The target was ferrous iron transport protein A from Eubacteriales, possibly one domain of it: MNELIRLCDLQINKTAVVAEFCAGKMTQRINDLGIVEGSEITPVFIAPFGDPVAYSVKHTLIALRRKDSRLILVRCEDDI

The starting antibody Fv, numbered sequentially along its heavy (H:) and light (L:) chains, was: VH: DVQLQESGPSLVKPSQTLSLTCSVTGDDEIGFYWSWIRKFPGNRLEYMGYVDYEGTTYYNPSLKSRISITRDTSKNQYYLDLNSVTTEDTATYYCANFFTEYWGQGTLVTVSA VL: DIVLTQSPATLSVTPGNSVSLSCRASQSIRNGLHWYQQKSHESPRLLIKYASIAESGIPSRFSGSGSGTDFTLSINSVETEDFGMYFCQQRYEKLSTFGGGTKLEIK

Structure prediction before any mutation:
Amino acid sequence: MNELIRLCDLQINKTAVVAEFCAGKMTQRINDLGIVEGSEITPVFIAPFGDPVAYSVKHTLIALRRKDSRLILVRCEDDI
Amino acid sequence: DVQLQESGPSLVKPSQTLSLTCSVTGDDEIGFYWSWIRKFPGNRLEYMGYVDYEGTTYYNPSLKSRISITRDTSKNQYYLDLNSVTTEDTATYYCANFFTEYWGQGTLVTVSA
Amino acid sequence: DIVLTQSPATLSVTPGNSVSLSCRASQSIRNGLHWYQQKSHESPRLLIKYASIAESGIPSRFSGSGSGTDFTLSINSVETEDFGMYFCQQRYEKLSTFGGGTKLEIK
């Protein structure tokens, strides 16, 4: 079983699968963006100064700041 | 920022239940999983277990029959109960988030007659 | 259980010199190894996550390396504030474990 990691700790261009949320009431808002359990997600671009980060989810780019991406737990089959 | 503070008795008699509270404050405390860790005399750390956002618990097998971690999300409080303590349970007890990046200050609990 | 074995148990060093601390896992944990510093009367402080990624605010003299079962924490040009305990931790499984620690002390 792979370690649960925060999405904000996933290295650029690594694809992971969304596993859990530690988001409470924010979970629905994250789900409304198209980020649900089982989604593949890949960080593809880091803005200047390290935040926000653009994530590829399905066919869409979604920018998330660390304050939100730390609430999304993923599993990566490869080393991060 | 997240801040954690342990509270509870500093002295417990053998065979009693050690009960501690972790109080959590900060912007995102409700979304974090919470862990209990203890440090024995001699500097050995032991991960005791954690509770996830939904209340599911995961316990160190060496403690499984004696440990209970519970929560009250309305108070942002997390609780450790350790039953049937012995002098070998003397340690500094910490609460921390699941990723062990935010730690409380720790509270020394001595088990002594 | 994943057992983490740290060596040496105690490491004496003159400030200004460099040291390496070892952590060995009983089975592969890929890069799921994390390093902590604990000074007297303080809580543990996360230094390195995922074997090689420094936590924000950690001095650049700290670095981590390794994968699989063999991991190293390196401290270049040890400073007097660096003395204390160092622990490795795995979170590869849901239930974390810690190594036995290395005490870094002044020679």

All structures and binding outcomes here were computed rather than measured.

The first round tried H:Phe99→Met in CDR-H3, where the ring lay against target Arg6. Predicted association was strongly disfavored relative to the running best, the starting design. No reliable pose emerged, leaving the cause unclear.

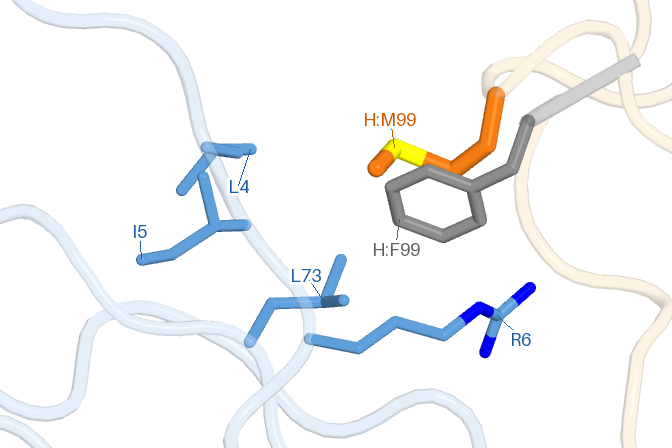
H:Phe99→Met near target Leu4, Ile5 and Arg6, with the old side chain gray, the new one orange and target residues blue. These views use one predicted model apiece and draw its polar contacts as dashes; the text follows the consensus of the predictions, so the two can differ.

Round two made H:Tyr33→His in CDR-H1. The tyrosine hydrogen-bonded to target Glu20 and touched Cys22 and Leu73. Predicted affinity was essentially unchanged, and tyrosine stayed. Histidine kept only the hydrogen bond, suggesting that this mattered more than the packing.

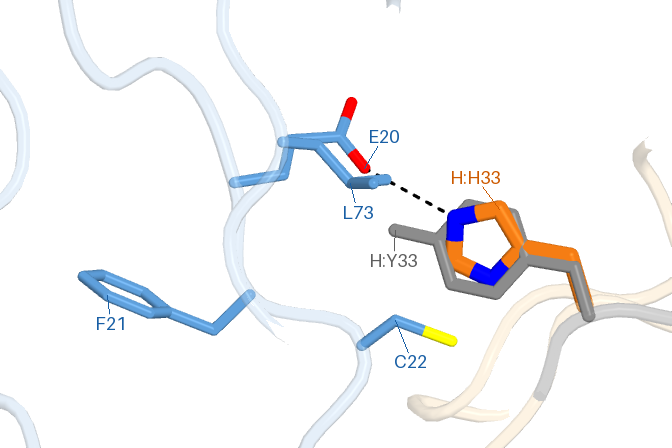
H:Tyr33→His with target Glu20, Cys22 and Leu73.

Next came H:Tyr53→Asp in CDR-H2, replacing a ring that rested on target Gly24. This seemed to hurt predicted binding badly, and the model found no convincing pose. Glycine leaves backbone exposed, which a flat ring probably covered better than a short carboxylate could.

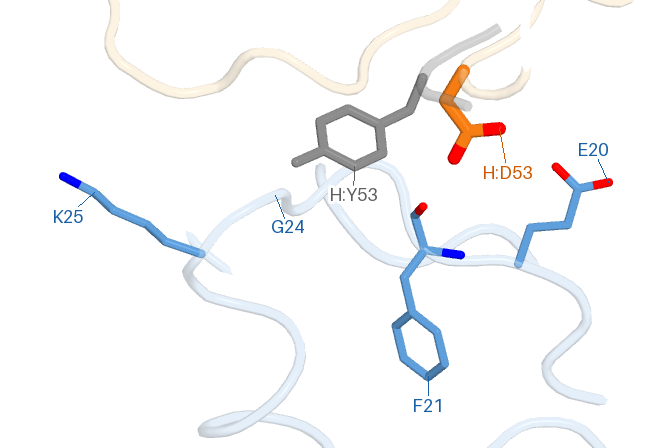
H:Tyr53→Asp with target Gly24 and Lys25.

Round four combined L:Tyr50→Phe + L:Tyr92→Gly. The first, in CDR-L2, contacted target Glu3, Ile5 and Ile80; the second, in CDR-L3, grazed Met1, Asn2 and Glu3. Modelled association was heavily disfavored, with no dependable pose. Either the lost hydroxyl or a loop loosened by glycine could have been responsible.

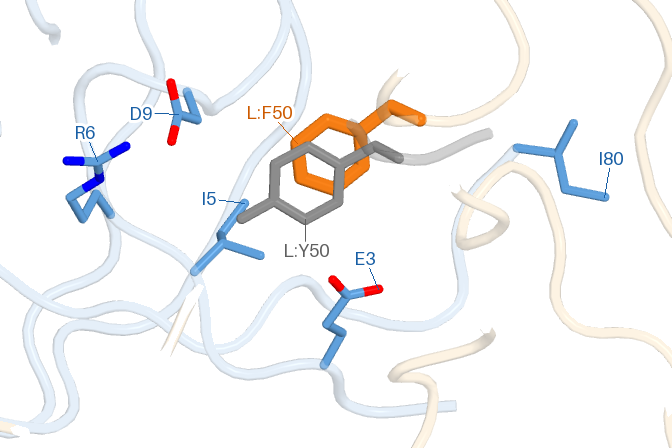
L:Tyr50→Phe with target Glu3, Ile5 and Ile80.

Round five paired H:Phe99→Met + L:Asn31→Lys, whose original side chains met target Arg6 and, from CDR-L1, Asp79. Predicted affinity held level, and the pair was set aside. Methionine reached Ile5 and Arg6, and the lysine position made a backbone hydrogen bond with Asp78. Elsewhere, L:Tyr50 gained a hydrogen bond to the target's Leu4 backbone, while H:Tyr33 left Cys22 and Leu73. Lysine apparently offset the cost of methionine alone, perhaps by suiting the target's acidic tail.

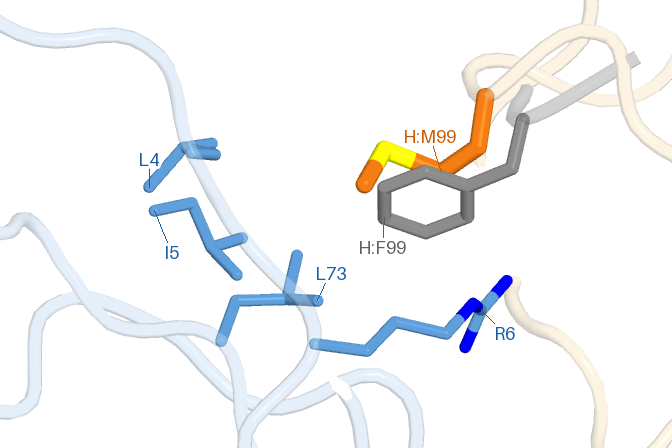
H:Phe99→Met with target Leu4, Ile5 and Arg6.

Round six tested H:Gly31→Leu + L:Tyr50→Phe. The glycine skimmed target Cys22, and the tyrosine lay against Glu3, Ile5 and Ile80. The pair appeared very damaging to predicted binding and gave no trustworthy pose. Suspicion of the missing hydroxyl grew, although leucine might equally have crowded CDR-H1.

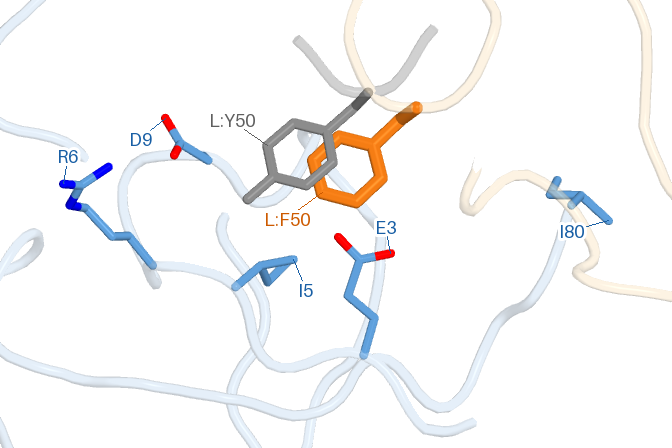
L:Tyr50→Phe beside target Glu3, Ile5, Asp9 and Ile80.

H:Glu101→Met then replaced a CDR-H3 residue salt-bridged to target Arg6. Computed association fell far below that of the running best. The binder could not be placed reliably, probably because a neutral side chain left the arginine without its countercharge.

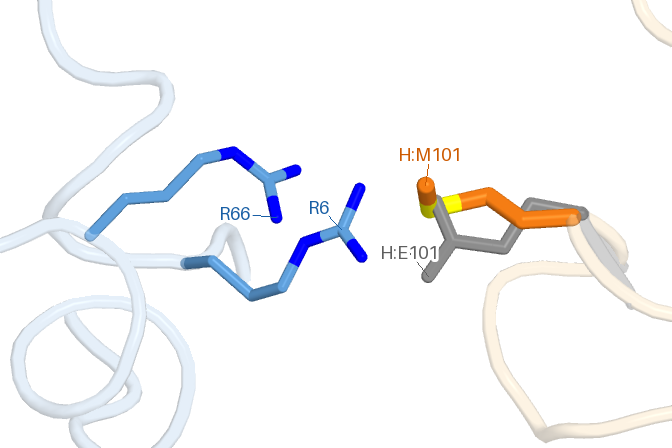
H:Glu101→Met laid onto the earlier design's pose, with target Arg6 and Arg66.

Round eight joined H:Gly31→Ser + H:Phe99→Tyr, at positions brushing target Cys22 and resting against Arg6, respectively. Predicted affinity was sharply reduced, and no pose was credible. Both mutations added a hydroxyl where room may have been scarce, but their effects could not be separated.

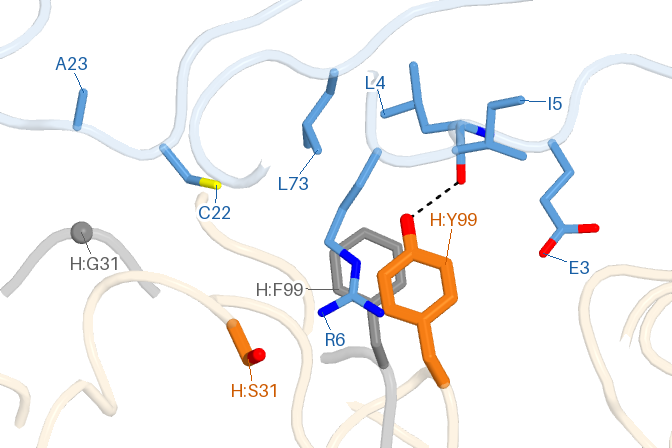
H:Gly31→Ser + H:Phe99→Tyr with target Ile5, Arg6, Cys22 and Leu73.

Round nine made H:Phe32→Glu in CDR-H1, where the ring only grazed target Cys22. It seemed to help predicted binding, and this became the running best. Glutamate touched Arg6 and Cys22 only lightly, so the benefit plausibly came from bringing negative charge near the arginine.

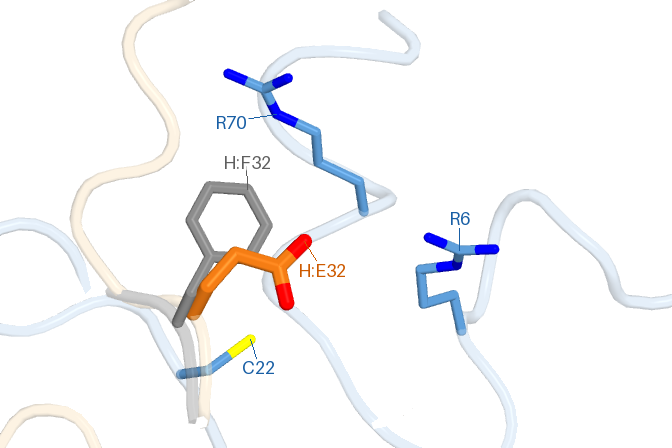
H:Phe32→Glu with target Arg6, Cys22 and Arg70.

On that background, L:Ile53→Met altered a CDR-L2 residue with no persistent target contact. Predicted association was on par with the running best, so isoleucine remained. Methionine reached target Gln11, while framework L:Lys49 formed a salt bridge to Asp9 and L:Tyr50 touched it too. These additions evidently brought little net gain.

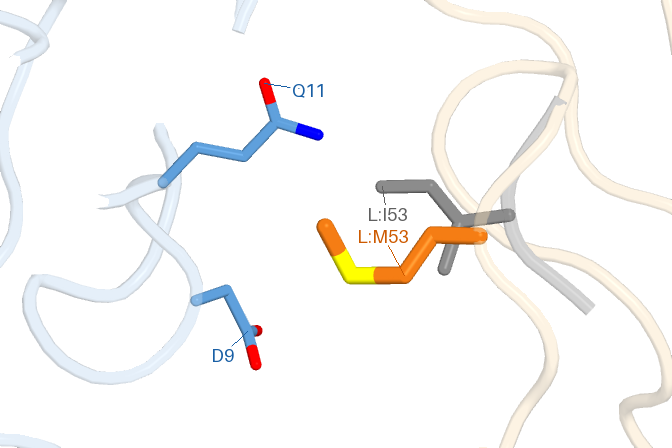
L:Ile53→Met with target Asp9 and Gln11.

Round eleven tried L:Lys94→Arg in CDR-L3, where lysine paired with target Glu20 while sitting near the similarly charged Arg75. Computed affinity was about the same, and lysine stayed. Arginine preserved both the attraction and the likely repulsion.

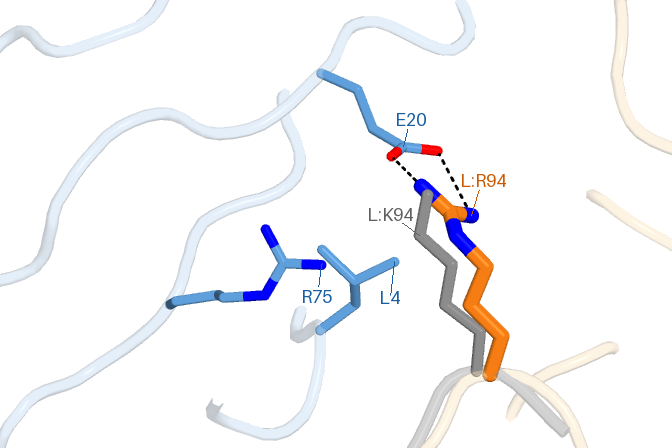
L:Lys94→Arg between target Glu20 and Arg75.

Round twelve returned to H:Phe99→Met + L:Asn31→Lys, now alongside H:Glu32. The phenylalanine contacted target Arg6 and Leu73, and the asparagine Ile80. The pair appeared to help predicted binding and was carried forward. Methionine lay along Leu4, Ile5 and Arg6, lysine held no lasting contact, and L:Lys49 gained a salt bridge to Asp9. The flexible methionine may have fitted this stretch better in the new background, though neither mutation could be credited alone.

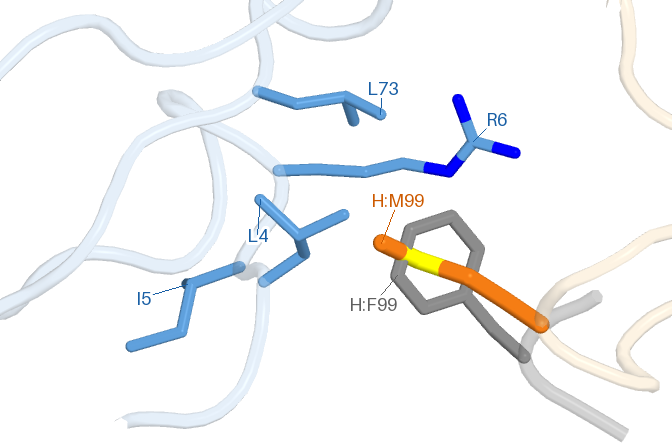
H:Phe99→Met with target Leu4, Ile5, Arg6 and Leu73.

Next, L:Arg91→Ser changed a CDR-L3 residue that lay against target Glu3 and formed a salt bridge with it. Modelled association was strongly disfavored, without a reliable pose. Serine presumably lacked both the reach and the charge to hold that glutamate.

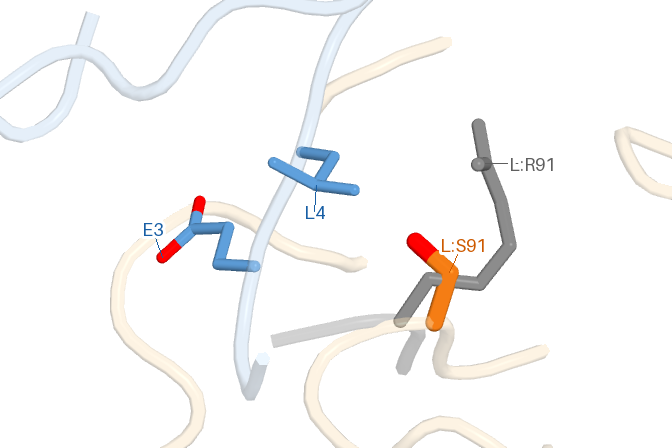
L:Arg91→Ser with target Glu3 and Leu4.

Round fourteen made H:Glu32→Gln, at a glutamate by then salt-bridged to target Arg6. Predicted affinity was reduced, so glutamate stayed. Glutamine merely brushed Arg6 and Cys22, and the binder lost contacts with Gly24, Leu4 and Asn2. Since the two side chains are nearly the same size, the comparison pointed to charge.

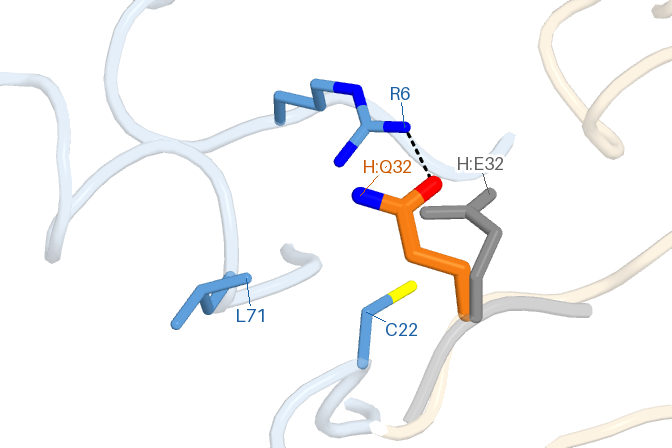
H:Glu32→Gln with target Arg6 and Cys22.

L:Gly32→Glu followed, at a CDR-L1 position in glancing contact with target Glu3. It seemed to hurt predicted binding severely, leaving no convincing pose. The new carboxylate probably crowded the site and repelled Glu3.

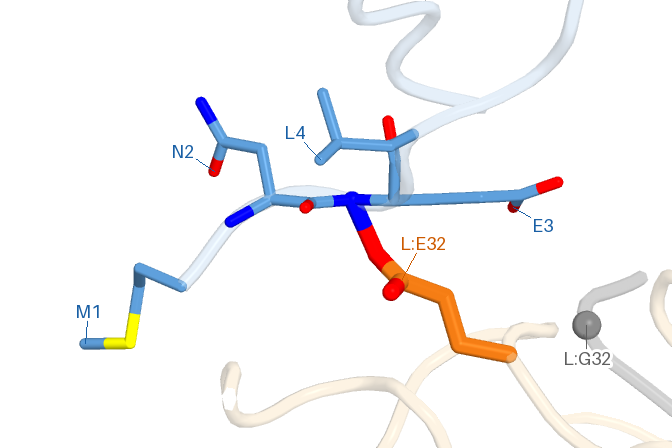
L:Gly32→Glu with target Met1, Asn2 and Glu3.

Round sixteen revisited L:Ile53→Met, with the isoleucine now just reaching target Asp9. Predicted association was favored over the running best, and methionine was kept. It settled against Asp9, although L:Lys49 lost its packing there and H:Asp28 its salt bridge to Arg70. The longer side chain perhaps paid off only after the intervening mutations had adjusted the interface.

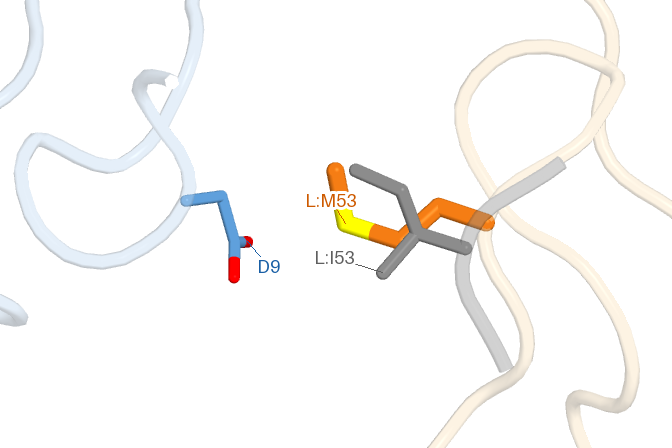
L:Ile53→Met with target Asp9.

Round seventeen combined H:Ile30→Leu + H:Trp34→Leu in CDR-H1. The isoleucine skimmed target Cys22, Ala23 and Gly24; the tryptophan had no stable target contact. Computed affinity was greatly reduced. Neither leucine engaged the target, and H:Tyr33 lost a hydrogen bond to the Phe21 backbone, H:Phe98 its contact with Leu4, and L:Lys94 its salt bridge to Glu20. Losing the bulky tryptophan may have undermined the loop's support.

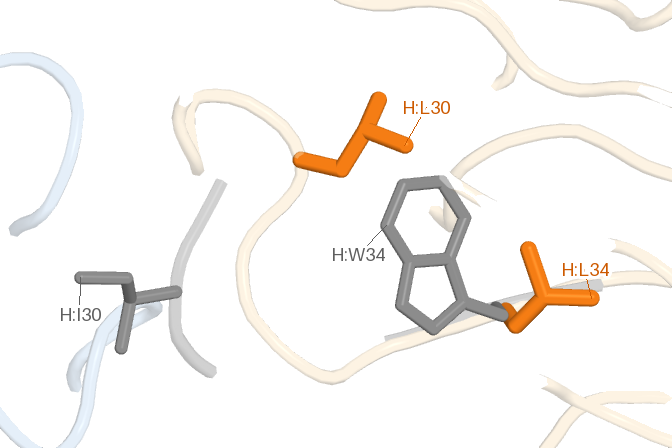
H:Ile30→Leu + H:Trp34→Leu, with the old binder laid onto the new pose and no target residue close enough to draw.

Round eighteen paired H:Ile30→Leu + L:Lys94→Arg. The isoleucine again grazed target Cys22 through Gly24, and the lysine bridged to Glu20 near Arg75. The pair seemed to help predicted binding and was adopted. Leucine made no lasting contact and arginine kept lysine's partners, so the contacts did not explain the gain. Leucine's acceptability here did implicate H:Trp34→Leu in the previous round.

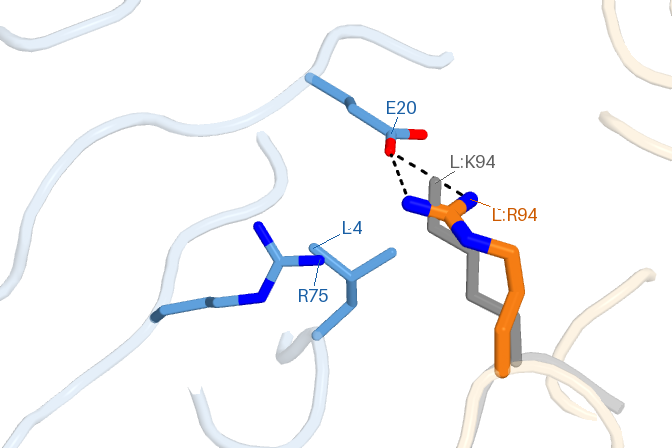
L:Lys94→Arg with target Leu4, Glu20 and Arg75.

That design was the best overall, with a confidently modelled interface and far better predicted binding than the start. It carried H:Ile30→Leu + H:Phe32→Glu + H:Phe99→Met + L:Asn31→Lys + L:Ile53→Met + L:Lys94→Arg: VH: DVQLQESGPSLVKPSQTLSLTCSVTGDDELGEYWSWIRKFPGNRLEYMGYVDYEGTTYYNPSLKSRISITRDTSKNQYYLDLNSVTTEDTATYYCANFMTEYWGQGTLVTVSA VL: DIVLTQSPATLSVTPGNSVSLSCRASQSIRKGLHWYQQKSHESPRLLIKYASMAESGIPSRFSGSGSGTDFTLSINSVETEDFGMYFCQQRYERLSTFGGGTKLEIK

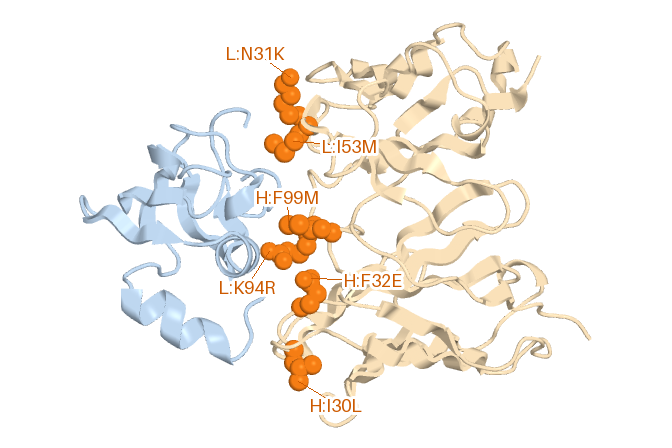
The final complex, with the target pale blue, the binder pale orange and side chains differing from the start as orange spheres.

The predictions favored, above all, complementary charges around the target's N-terminal stretch. Target Arg6 wanted carboxylates at H:Glu32 and H:Glu101, and Glu3 wanted the long, positive L:Arg91, accompanied by a hydrogen bond from L:His34. Target Glu20 took a positive residue at L:94 and a hydrogen-bonding ring at H:33. In the final model, L:Arg30 and L:Lys31 also met Asp79, and L:Lys49 paired with Asp9.

Packing was best served by H:Tyr53 over target Gly24, H:Phe98 and H:Met99 along Leu4 through Arg6, L:Tyr50 across Glu3, Ile5 and Ile80, and L:Met53 against Asp9. Both methionines depended on context, and H:Met99 was favored only together with L:Lys31. The predictions argued against neutralizing the partners of Arg6 or Glu3, placing an acid beside Glu3, or trading H:Tyr53 for aspartate. More tentatively, because these were changed only in pairs, they favored keeping H:Gly31, H:Trp34 and the hydroxyl of L:Tyr50.